The target is a DUF982 domain-containing protein from Rhizobiaceae.

Target sequence: MLAEVYFSVPMIVSFPNGLTRTFESLHDTLDFLENEWPLRHGERYQRACRKCRAALCKQTPVAVAREAFIAACLEAGLPVEAMPPAWHRSGTSSPPRMSA

Starting antibody Fv, numbered sequentially along each chain: VH: QITLKESGPTLVKPTQTLTLTCTVSGFSLTSYSVNWIRQPPGKALEWLGVIAVEGFTWYNAAFMSRLTITKDNSKNQVVLTMNNMDPVDTATYYCARDNGKSNRVLFAYWGQGTLVTVSS VL: DIQMTQSPSSLSASVGDRVTITCKASQDIDKYLAWYQQKPGKAPKLLIYDATSRLTGVPDRFSGSGYGTDFTFTISSLQPEDIATYFCQQDNKLPVTFGQGTKLEIK

This is the structural model for those sequences.
């Protein structure tokens, strides 16, 4: 079992039905890719899975896996935003947008 | 034992909103995704979208602006809502379950379908 | 979106004949191609997935082949109960897309 690996900046993904999901770790991200993602064959999807697994094994930087997941989301038409630190407190600023 | 059944109106006027309900049995909506697919008369099937086990949705971009899929796990119901109907939306509408895991968009189980006619 | 083009659009054959239907994808879909049978007034029935894999309970006279962009569905010896429309579906990319279908009739 690989240790839990957290992103320095969590990602917030928005879905068409108004739900959002915050991705804080490589384990959370890979679990979503394996269990909730509807199409397991896409090139960006497959790359995201490979990079997340490689990052869990310390064979690639976490930032590369994060970027690969963002690319898979954008390919699927899902907006991704960085989770700002101020969201943990009342009184908020708008979350920044991520670029793919 | 696995069944899906579509229900709702069969005649809708242009600009109105279509609401169809898929009632499922023999499996849990907490374990399997449900898809909506339509077939215009004499034309190919068109995939509309899917609602996954945790309630996240994935829509065909062609319908995304007018389409909403929701579900109620306790009632075994998945609901399709499509706004601003047009005569070109006349089709048989199906709900379907994938082949056994939420990671495939292959349809092993289908409802009987319901024909929805959009006309004045 | 990936376009799925089937040929022929209709086909008449005799019982016992070998029937072949083709499906062409507008871009590489690897092996991710399924075949369905649909009888009039009924929902589709999945026969083959991953280009060649038959679902449990599907007779072995039904087979599929192909990879990439060109796929073939074959009925090795046509039976009377095989009258239906047959169509392909790719599940390589969303939205999943379907061929228009091939209507199969018995002479």
């Amino acid at each position: 079992m690989l240790a839990e690996v957290y992103f320095s900046v969590p990602m917030i993904v928005s879905f068409p039905n108004g739900l959002t999901r915050t991705f804080e770790s490589l384990h959370d991200t890979l679990d979503f890719l394996e269990n909730e993602w509807p199409l397991r064959h896409g090139e960006r999807y497959q790359r995201a899975c490979r990079k997340c697994r490689a990052a869990l094994c310390k064979q690639t930087p976490v930032a590369v896996a994060r970027e690969a997941f963002i690319a898979a989301c954008l390919e699927a038409g899902l907006p991704v935003e960085a989770m700002p630190p101020a969201w943990h407190r009342s009184g908020t600023s708008s979350p920044p947008r991520m670029s793919a | 034992q696995i069944t899906l059944k579509e229900s709702g109106p069969t005649l809708v006027k242009p600009t109105q909103t279509l609401t169809l309900t898929c009632t499922v049995s023999g499996f849990s909506l907490t374990s399997y995704s449900v898809n909506w697919i339509r077939q215009p008369p004499g034309k190919a099937l068109e995939w509309l979208g899917v609602i996954a086990v945790e309630g996240f949705t994935w829509y065909n971009a062609a319908f995304m602006s007018r389409l909403t899929i929701t579900k109620d796990n306790s009632k075994n119901q998945v609901v399709l809502t499509m706004n601003n109907m047009d005569p070109v939306d006349t089709a048989t509408y199906y709900c379907a379950r994938d082949n056994g895991k939420s990671n495939r968009v292959l349809f092993a189980y289908w409802g009987q379908g319901t024909l929805v006619t959009v006309s004045s | 979106d990936i376009q799925m083009t089937q040929s022929p659009s209709s086909l008449s054959a005799s019982v016992g004949d070998r029937v072949t239907i083709t499906c062409k994808a507008s871009q590489d879909i690897d092996k991710y191609l399924a075949w369905y049978q649909q009888k009039p007034g009924k929902a589709p029935k999945l026969l083959i997935y991953d280009a060649t894999s038959r679902l449990t309970g599907v007779p072995d006279r039904f087979s599929g082949s192909g990879y990439g962009t060109d796929f073939t569905f074959t009925i090795s010896s046509l039976q009377p109960e095989d009258i239906a429309t047959y169509f392909c579906q790719q599940d390589n990319k969303l939205p999943v897309t379907f061929g228009q279908g091939t209507k199969l009739e018995i002479k």

All structures and changes in binding described here were predicted by computation, not measured.

The first step made the edit VL L94->R in CDR-L3, and the variant was expected to be a weaker binder than the start. The leucine had rested against target P38 and L39, whereas with arginine the complex could not be placed reliably. A long, charged side chain was probably a poor match for this small nonpolar patch, and the leucine stayed.

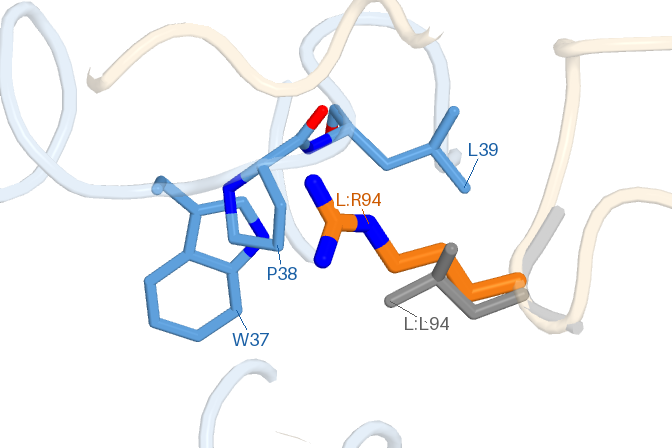
VL L94->R laid onto the earlier pose near target W37, P38 and L39, with the old side chain gray, the new one orange and the target's residues blue. Here and below, any dashes link polar atoms that lie close in one sampled model; the description keeps to bonds found in a majority of the models.

VH W58->I, in CDR-H2, also gave a weaker predicted binder than the start. The tryptophan had lain among target F32, W37, P38 and L78, and no dependable binding mode emerged without it. Isoleucine is hydrophobic too, which suggests that this surface needed the breadth of the indole ring as well as its nonpolar character.

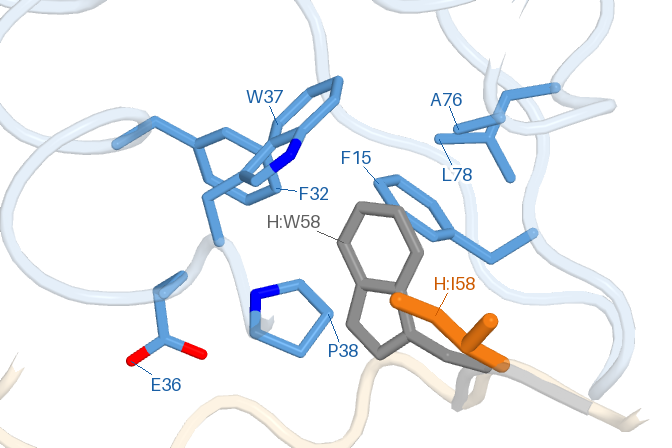
VH W58->I laid onto the earlier pose, among target F32, W37, P38 and L78.

Next came a charge reversal in CDR-H3, VH K101->E, which was expected to weaken binding. The lysine had only grazed target R40. Although a glutamate might seem a natural partner for that arginine, the variant's position on the target was uncertain, and the contacts did not explain the loss.

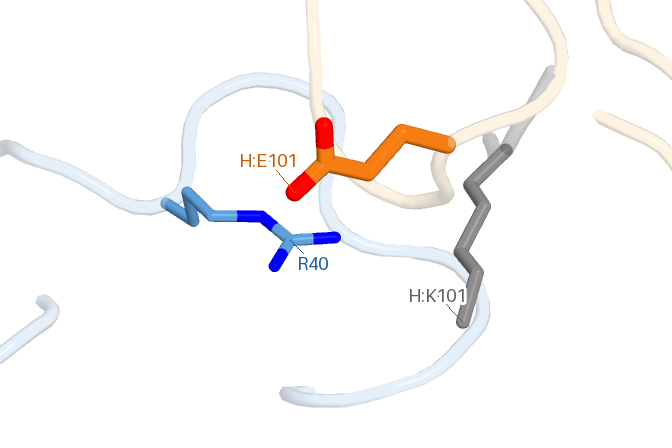
VH K101->E laid onto the earlier pose beside target R40.

With VH F56->Y in CDR-H2, the design was expected to be a much stronger binder. The phenylalanine had packed against target F15 and F32; the tyrosine kept both and also reached L19, R21 and E36. Elsewhere, VH T57 gained a hydrogen bond to target N17 and the backbone of VH R104 bonded to that of target P38, while VL L94 lost its contact with P38. The hydroxyl plausibly suited the boundary between aromatic and charged target residues, letting the loop settle more closely. This became the best design so far.

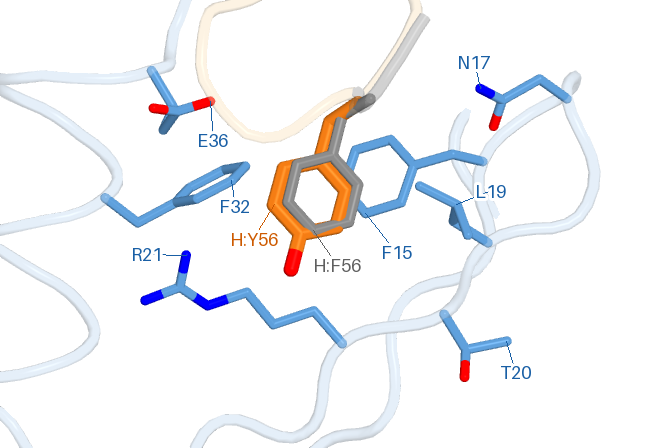
VH F56->Y with target F15, L19, R21, F32 and E36.

Built on that design, the pair VH V50->Y and VH N103->R yielded a weaker predicted binder. VH Y50 preserved the valine's contact with target P38 and added a hydrogen bond to the backbone of target E36, a residue that VH W58 now touched as well. In CDR-H3, however, the asparagine had hydrogen-bonded to the backbone of target W37 and R40 and packed against W37, L39 and R40, and the arginine offered only a hydrogen bond to target H41. That exchange may have outweighed the gains, but neither edit was tested alone.

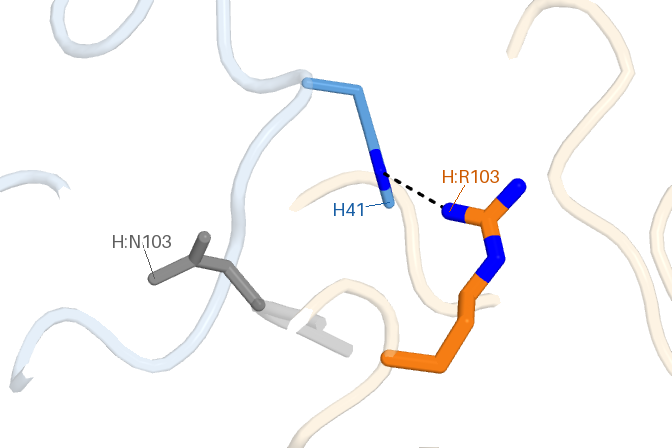
VH N103->R near target H41, with the old binder laid onto the new pose.

The step VH T57->Q was expected to produce a much weaker binder than the best design so far. The threonine had fitted against target N17, hydrogen-bonding to both its backbone and its side chain. The glutamine variant had no trustworthy pose. Glutamine can form similar bonds, but its polar group sits farther from the main chain and probably overshot so close a partner.

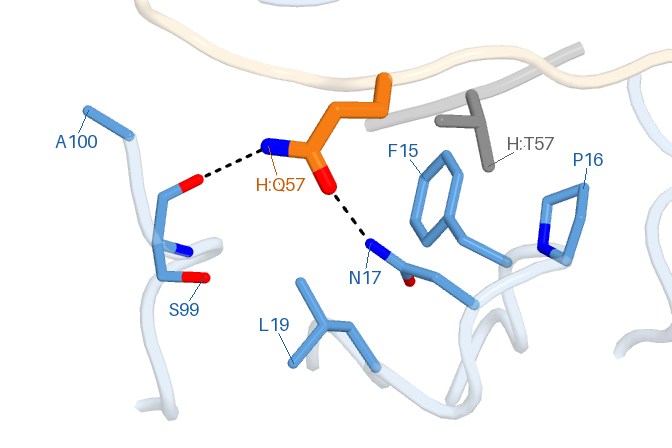
VH T57->Q with target F15, P16, N17 and L19.

When VH N103->D was combined with VL N92->E, predicted binding fell sharply. The aspartate retained only packing against target R40, without the asparagine's bonds to the target backbone. VL position 92 remained at the fringe, near target L39 and H41. Aspartate lacks the amide that can donate a hydrogen bond to a backbone carbonyl, a plausible cause of the loss, though the VL edit may have contributed.

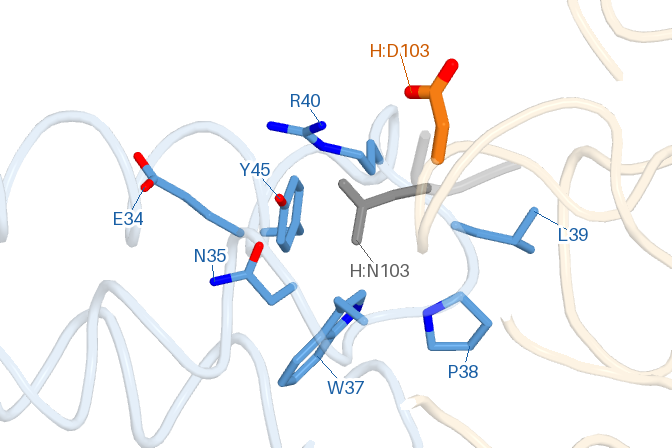
VH N103->D with target W37, P38, L39 and R40.

A much weaker binder was also expected from VH Y59->K in CDR-H2. The tyrosine had leaned on target P16, which the lysine scarcely reached. VH V50 also lost its contact with target P38, and VH T57 a hydrogen bond to target N17. Aromatic rings pack well against proline, and this one may have helped hold the neighboring binder residues in register.

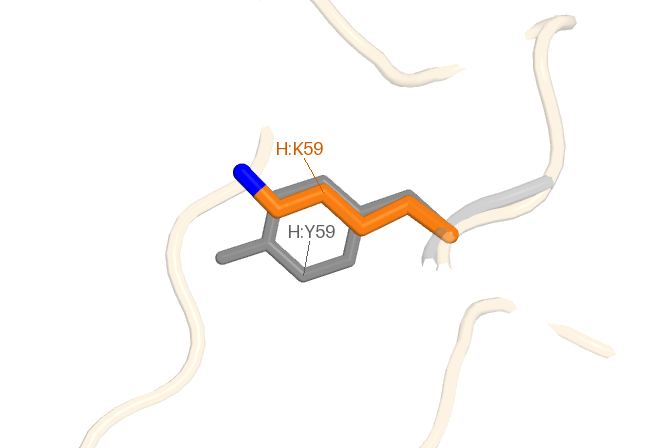
VH Y59->K with the old binder laid onto the new pose and no target residue near enough to be drawn.

The edit VH N103->V, made alone, was expected to give a weaker binder. Valine merely brushed target P38, L39 and H41, giving up the asparagine's packing and its bonds to the backbone of W37 and R40. Together with the arginine and aspartate variants, this suggested that a compact, neutral amide suited this stretch of target backbone.

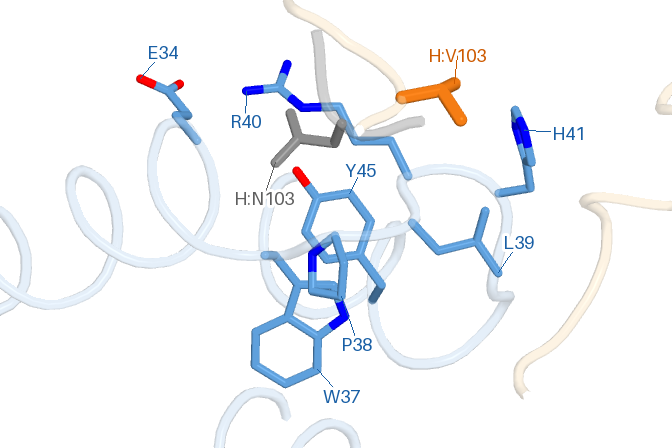
VH N103->V beside the target loop from W37 to H41.

Another step joined VH Y56->K with VH R104->W, and the prediction was for a much weaker binder. The tyrosine had covered the patch around target F15 and F32, while the arginine had bonded to target H41 and, through its backbone, to P38. The variant could not be positioned with confidence. Losing the aromatic ring at VH 56 could have been costly, but its effect could not be separated from that of the bulky tryptophan.

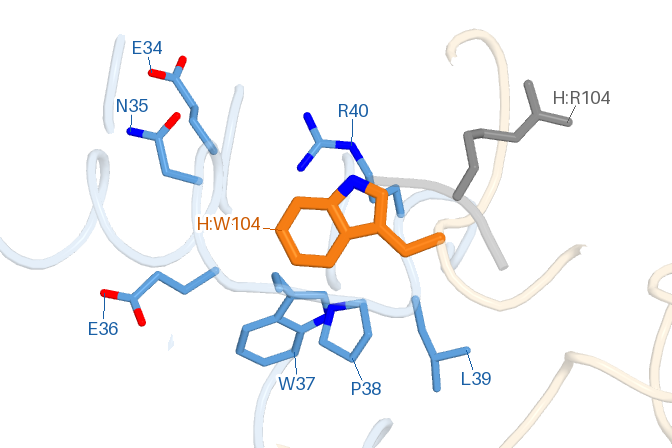
VH R104->W beside the target stretch from E34 to R40.

Together, VH V53->K and VH W58->H were expected to weaken binding greatly. The valine had made only glancing contact with target E36, whereas the tryptophan had spanned target F15, F32, W37, P38 and L78. No reliable arrangement of the complex was found. Histidine, like isoleucine before it, may have been too small for that hydrophobic surface, although the lysine's share remained unknown.

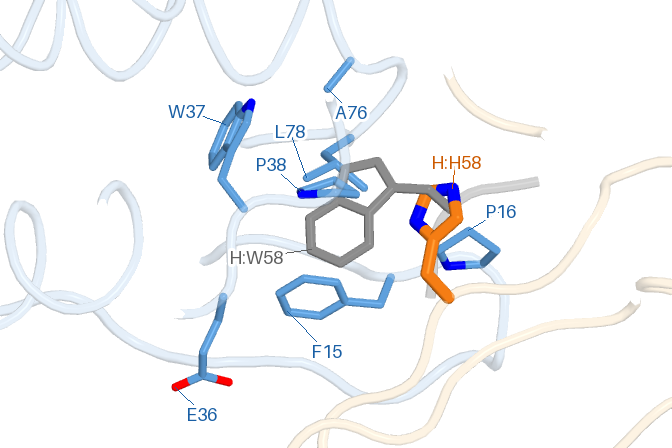
VH W58->H with target F15, W37, P38 and L78.

VL L94->F made for a much weaker predicted binder. In the best design so far the leucine sat against target L39, and with phenylalanine the binding mode became uncertain. Since both a charged and an aromatic replacement had fared poorly, the position probably had little room for anything longer or bulkier than leucine.

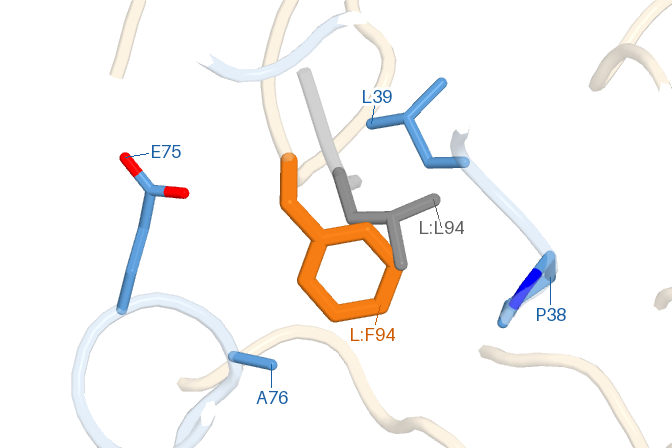
VL L94->F with target P38, L39, E75 and A76.

Nearby in CDR-L3, VL N92->K was expected to give a weaker binder. The asparagine had skimmed target L39, H41 and G42, and the lysine skimmed only L39. Added positive charge may have been unwelcome near the loop carrying target R40, but such faint contacts offered no firm explanation.

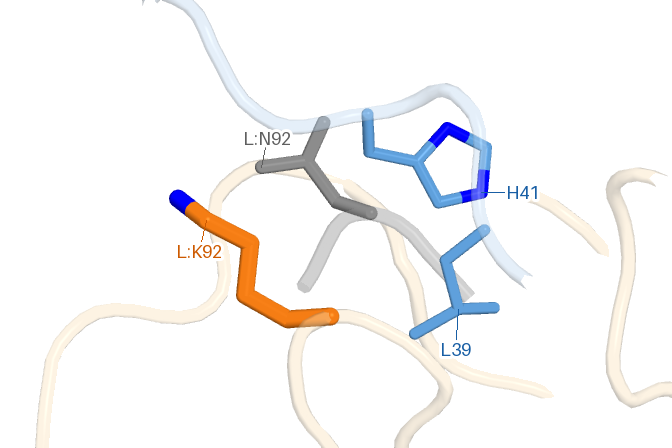
VL N92->K with target L39 and H41.

After VL Y32->G in CDR-L1, the design was expected to be a stronger binder. The tyrosine had packed against target H41, which glycine hardly touched, and the gains appeared in the other chain. The backbone of VH V53 hydrogen-bonded to target E36, VH K101 to target N35, and VH R104 to the backbone of target E34. In exchange, VH N103 lost its packing against target R40, and VH R104 its backbone bond with target P38. Removing the ring may have freed the target to settle differently against VH. The edit was carried forward alongside VH Y56.

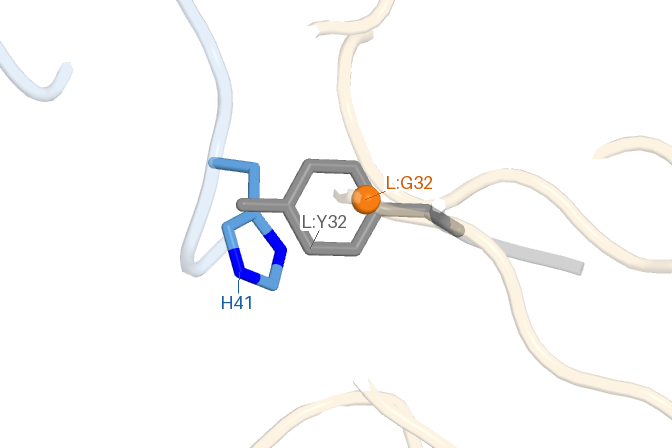
VL Y32->G beside target H41.

Against this new best design so far, VH V53->L was expected to be a much weaker binder. Leucine kept the same backbone hydrogen bond to target E36, but CDR-H3 changed its hold. VH K101 lost its bond to target N35 and VH R104 its bonds to the backbone of target E34 and W37, while VH N103 regained contact with target R40. The larger side chain seemed to act indirectly, by disturbing that polar network, and the variant was set aside.

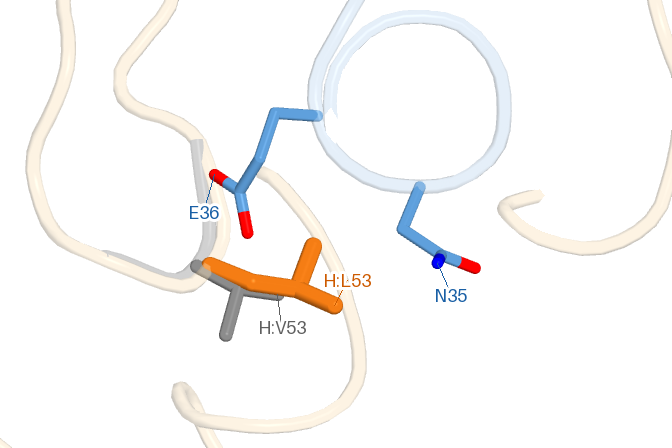
VH V53->L with target N35 and E36.

The step VL N92->S left predicted binding about the same. By then the asparagine was hydrogen-bonded to the backbone of target H41, whereas serine lay only loosely near L39, H41 and G42. Also lost were the bonds from VL D91 to target H41 and from VH K101 to target N35, and the packing of VH R104 against target W37. New contacts of VH N103 with target R40 and VL K31 with target H41 may have compensated. The asparagine was retained.

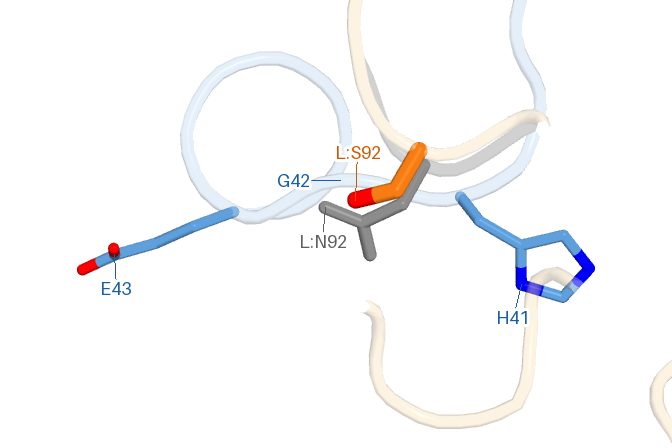
VL N92->S with target H41, G42 and E43.

VH V53->L was then paired with VH R104->F, and the result was expected to be a stronger binder than the best design so far. VH position 53 again kept its backbone bond to target E36. The arginine had hydrogen-bonded to the backbone of target L33, E34 and W37 and touched W37 and P38; the phenylalanine instead lay along N35, E36, W37 and P38 and made a main-chain bond with P38. The bonds from VH K101 to target N35 and from VL N92 to target H41 disappeared. Because the leucine alone had been unfavorable, the phenylalanine accounted for the recovery, perhaps by replacing easily disturbed hydrogen bonds with broad packing. Both edits were kept.

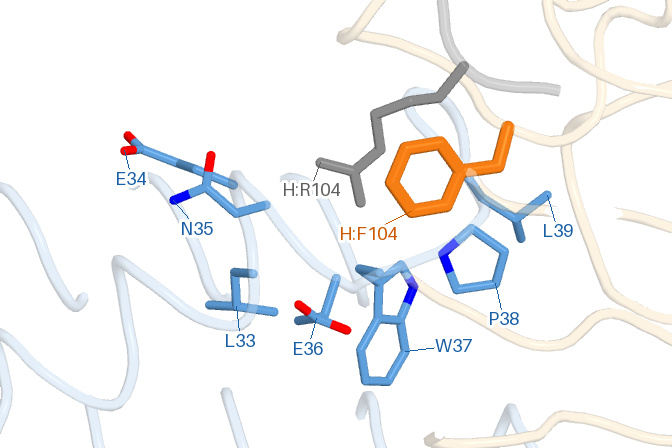
VH R104->F beside the target stretch from L33 to L39.

With VH V105->K in CDR-H3, the variant was expected to bind about as well as the best design so far. Where valine had been at the edge of target P38 and L39, lysine packed against both and against R40, and hydrogen-bonded to the backbone of W37. VH W58 gained contact with target E36, and VL L94 with target P38. Repulsion between the lysine and target R40 may have canceled these gains, and the edit was not adopted.

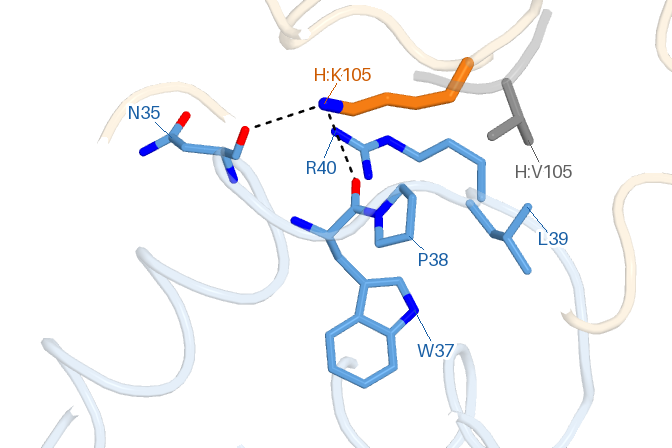
VH V105->K near target W37, P38, L39 and R40, with the old binder laid onto the new pose.

The best design overall carried VH V53->L, VH F56->Y, VH R104->F and VL Y32->G. Its interface was modelled with confidence, and it was expected to be a much stronger binder than the start.

Final sequence: VH: QITLKESGPTLVKPTQTLTLTCTVSGFSLTSYSVNWIRQPPGKALEWLGVIALEGYTWYNAAFMSRLTITKDNSKNQVVLTMNNMDPVDTATYYCARDNGKSNFVLFAYWGQGTLVTVSS VL: DIQMTQSPSSLSASVGDRVTITCKASQDIDKGLAWYQQKPGKAPKLLIYDATSRLTGVPDRFSGSGYGTDFTFTISSLQPEDIATYFCQQDNKLPVTFGQGTKLEIK

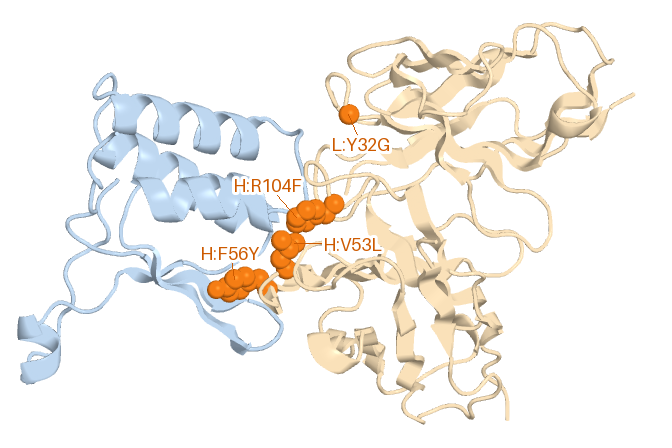
The whole final complex, with the target pale blue, the binder pale orange and the side chains that differ from the start as orange spheres.

Against this target, the predictions favored an interface carried mainly by CDR-H2. They preferred a broad aromatic ring at VH W58 over target F15, F32, W37, P38 and L78, and a tyrosine at VH 56 where that surface met target R21 and E36. Beside these, they favored the short, hydrogen-bonding VH T57 against target N17 and the ring of VH Y59 against target P16. Along the target stretch from N35 to R40, the preferred side chains were a small neutral amide at VH 103, a leucine at VL 94 and a phenylalanine at VH 104, the last tested only with VH L53. At VL 32, near target H41, glycine was favored over tyrosine.

The predictions argued against shrinking the CDR-H2 aromatics or replacing them with lysine, lengthening VH T57, enlarging VL L94, and using VH L53 while VH R104 remained. A charge at VL 92 and a glutamate at VH 101 also went with weaker predicted binding, and extra contacts brought no expected benefit when they came with a positive charge beside target R40.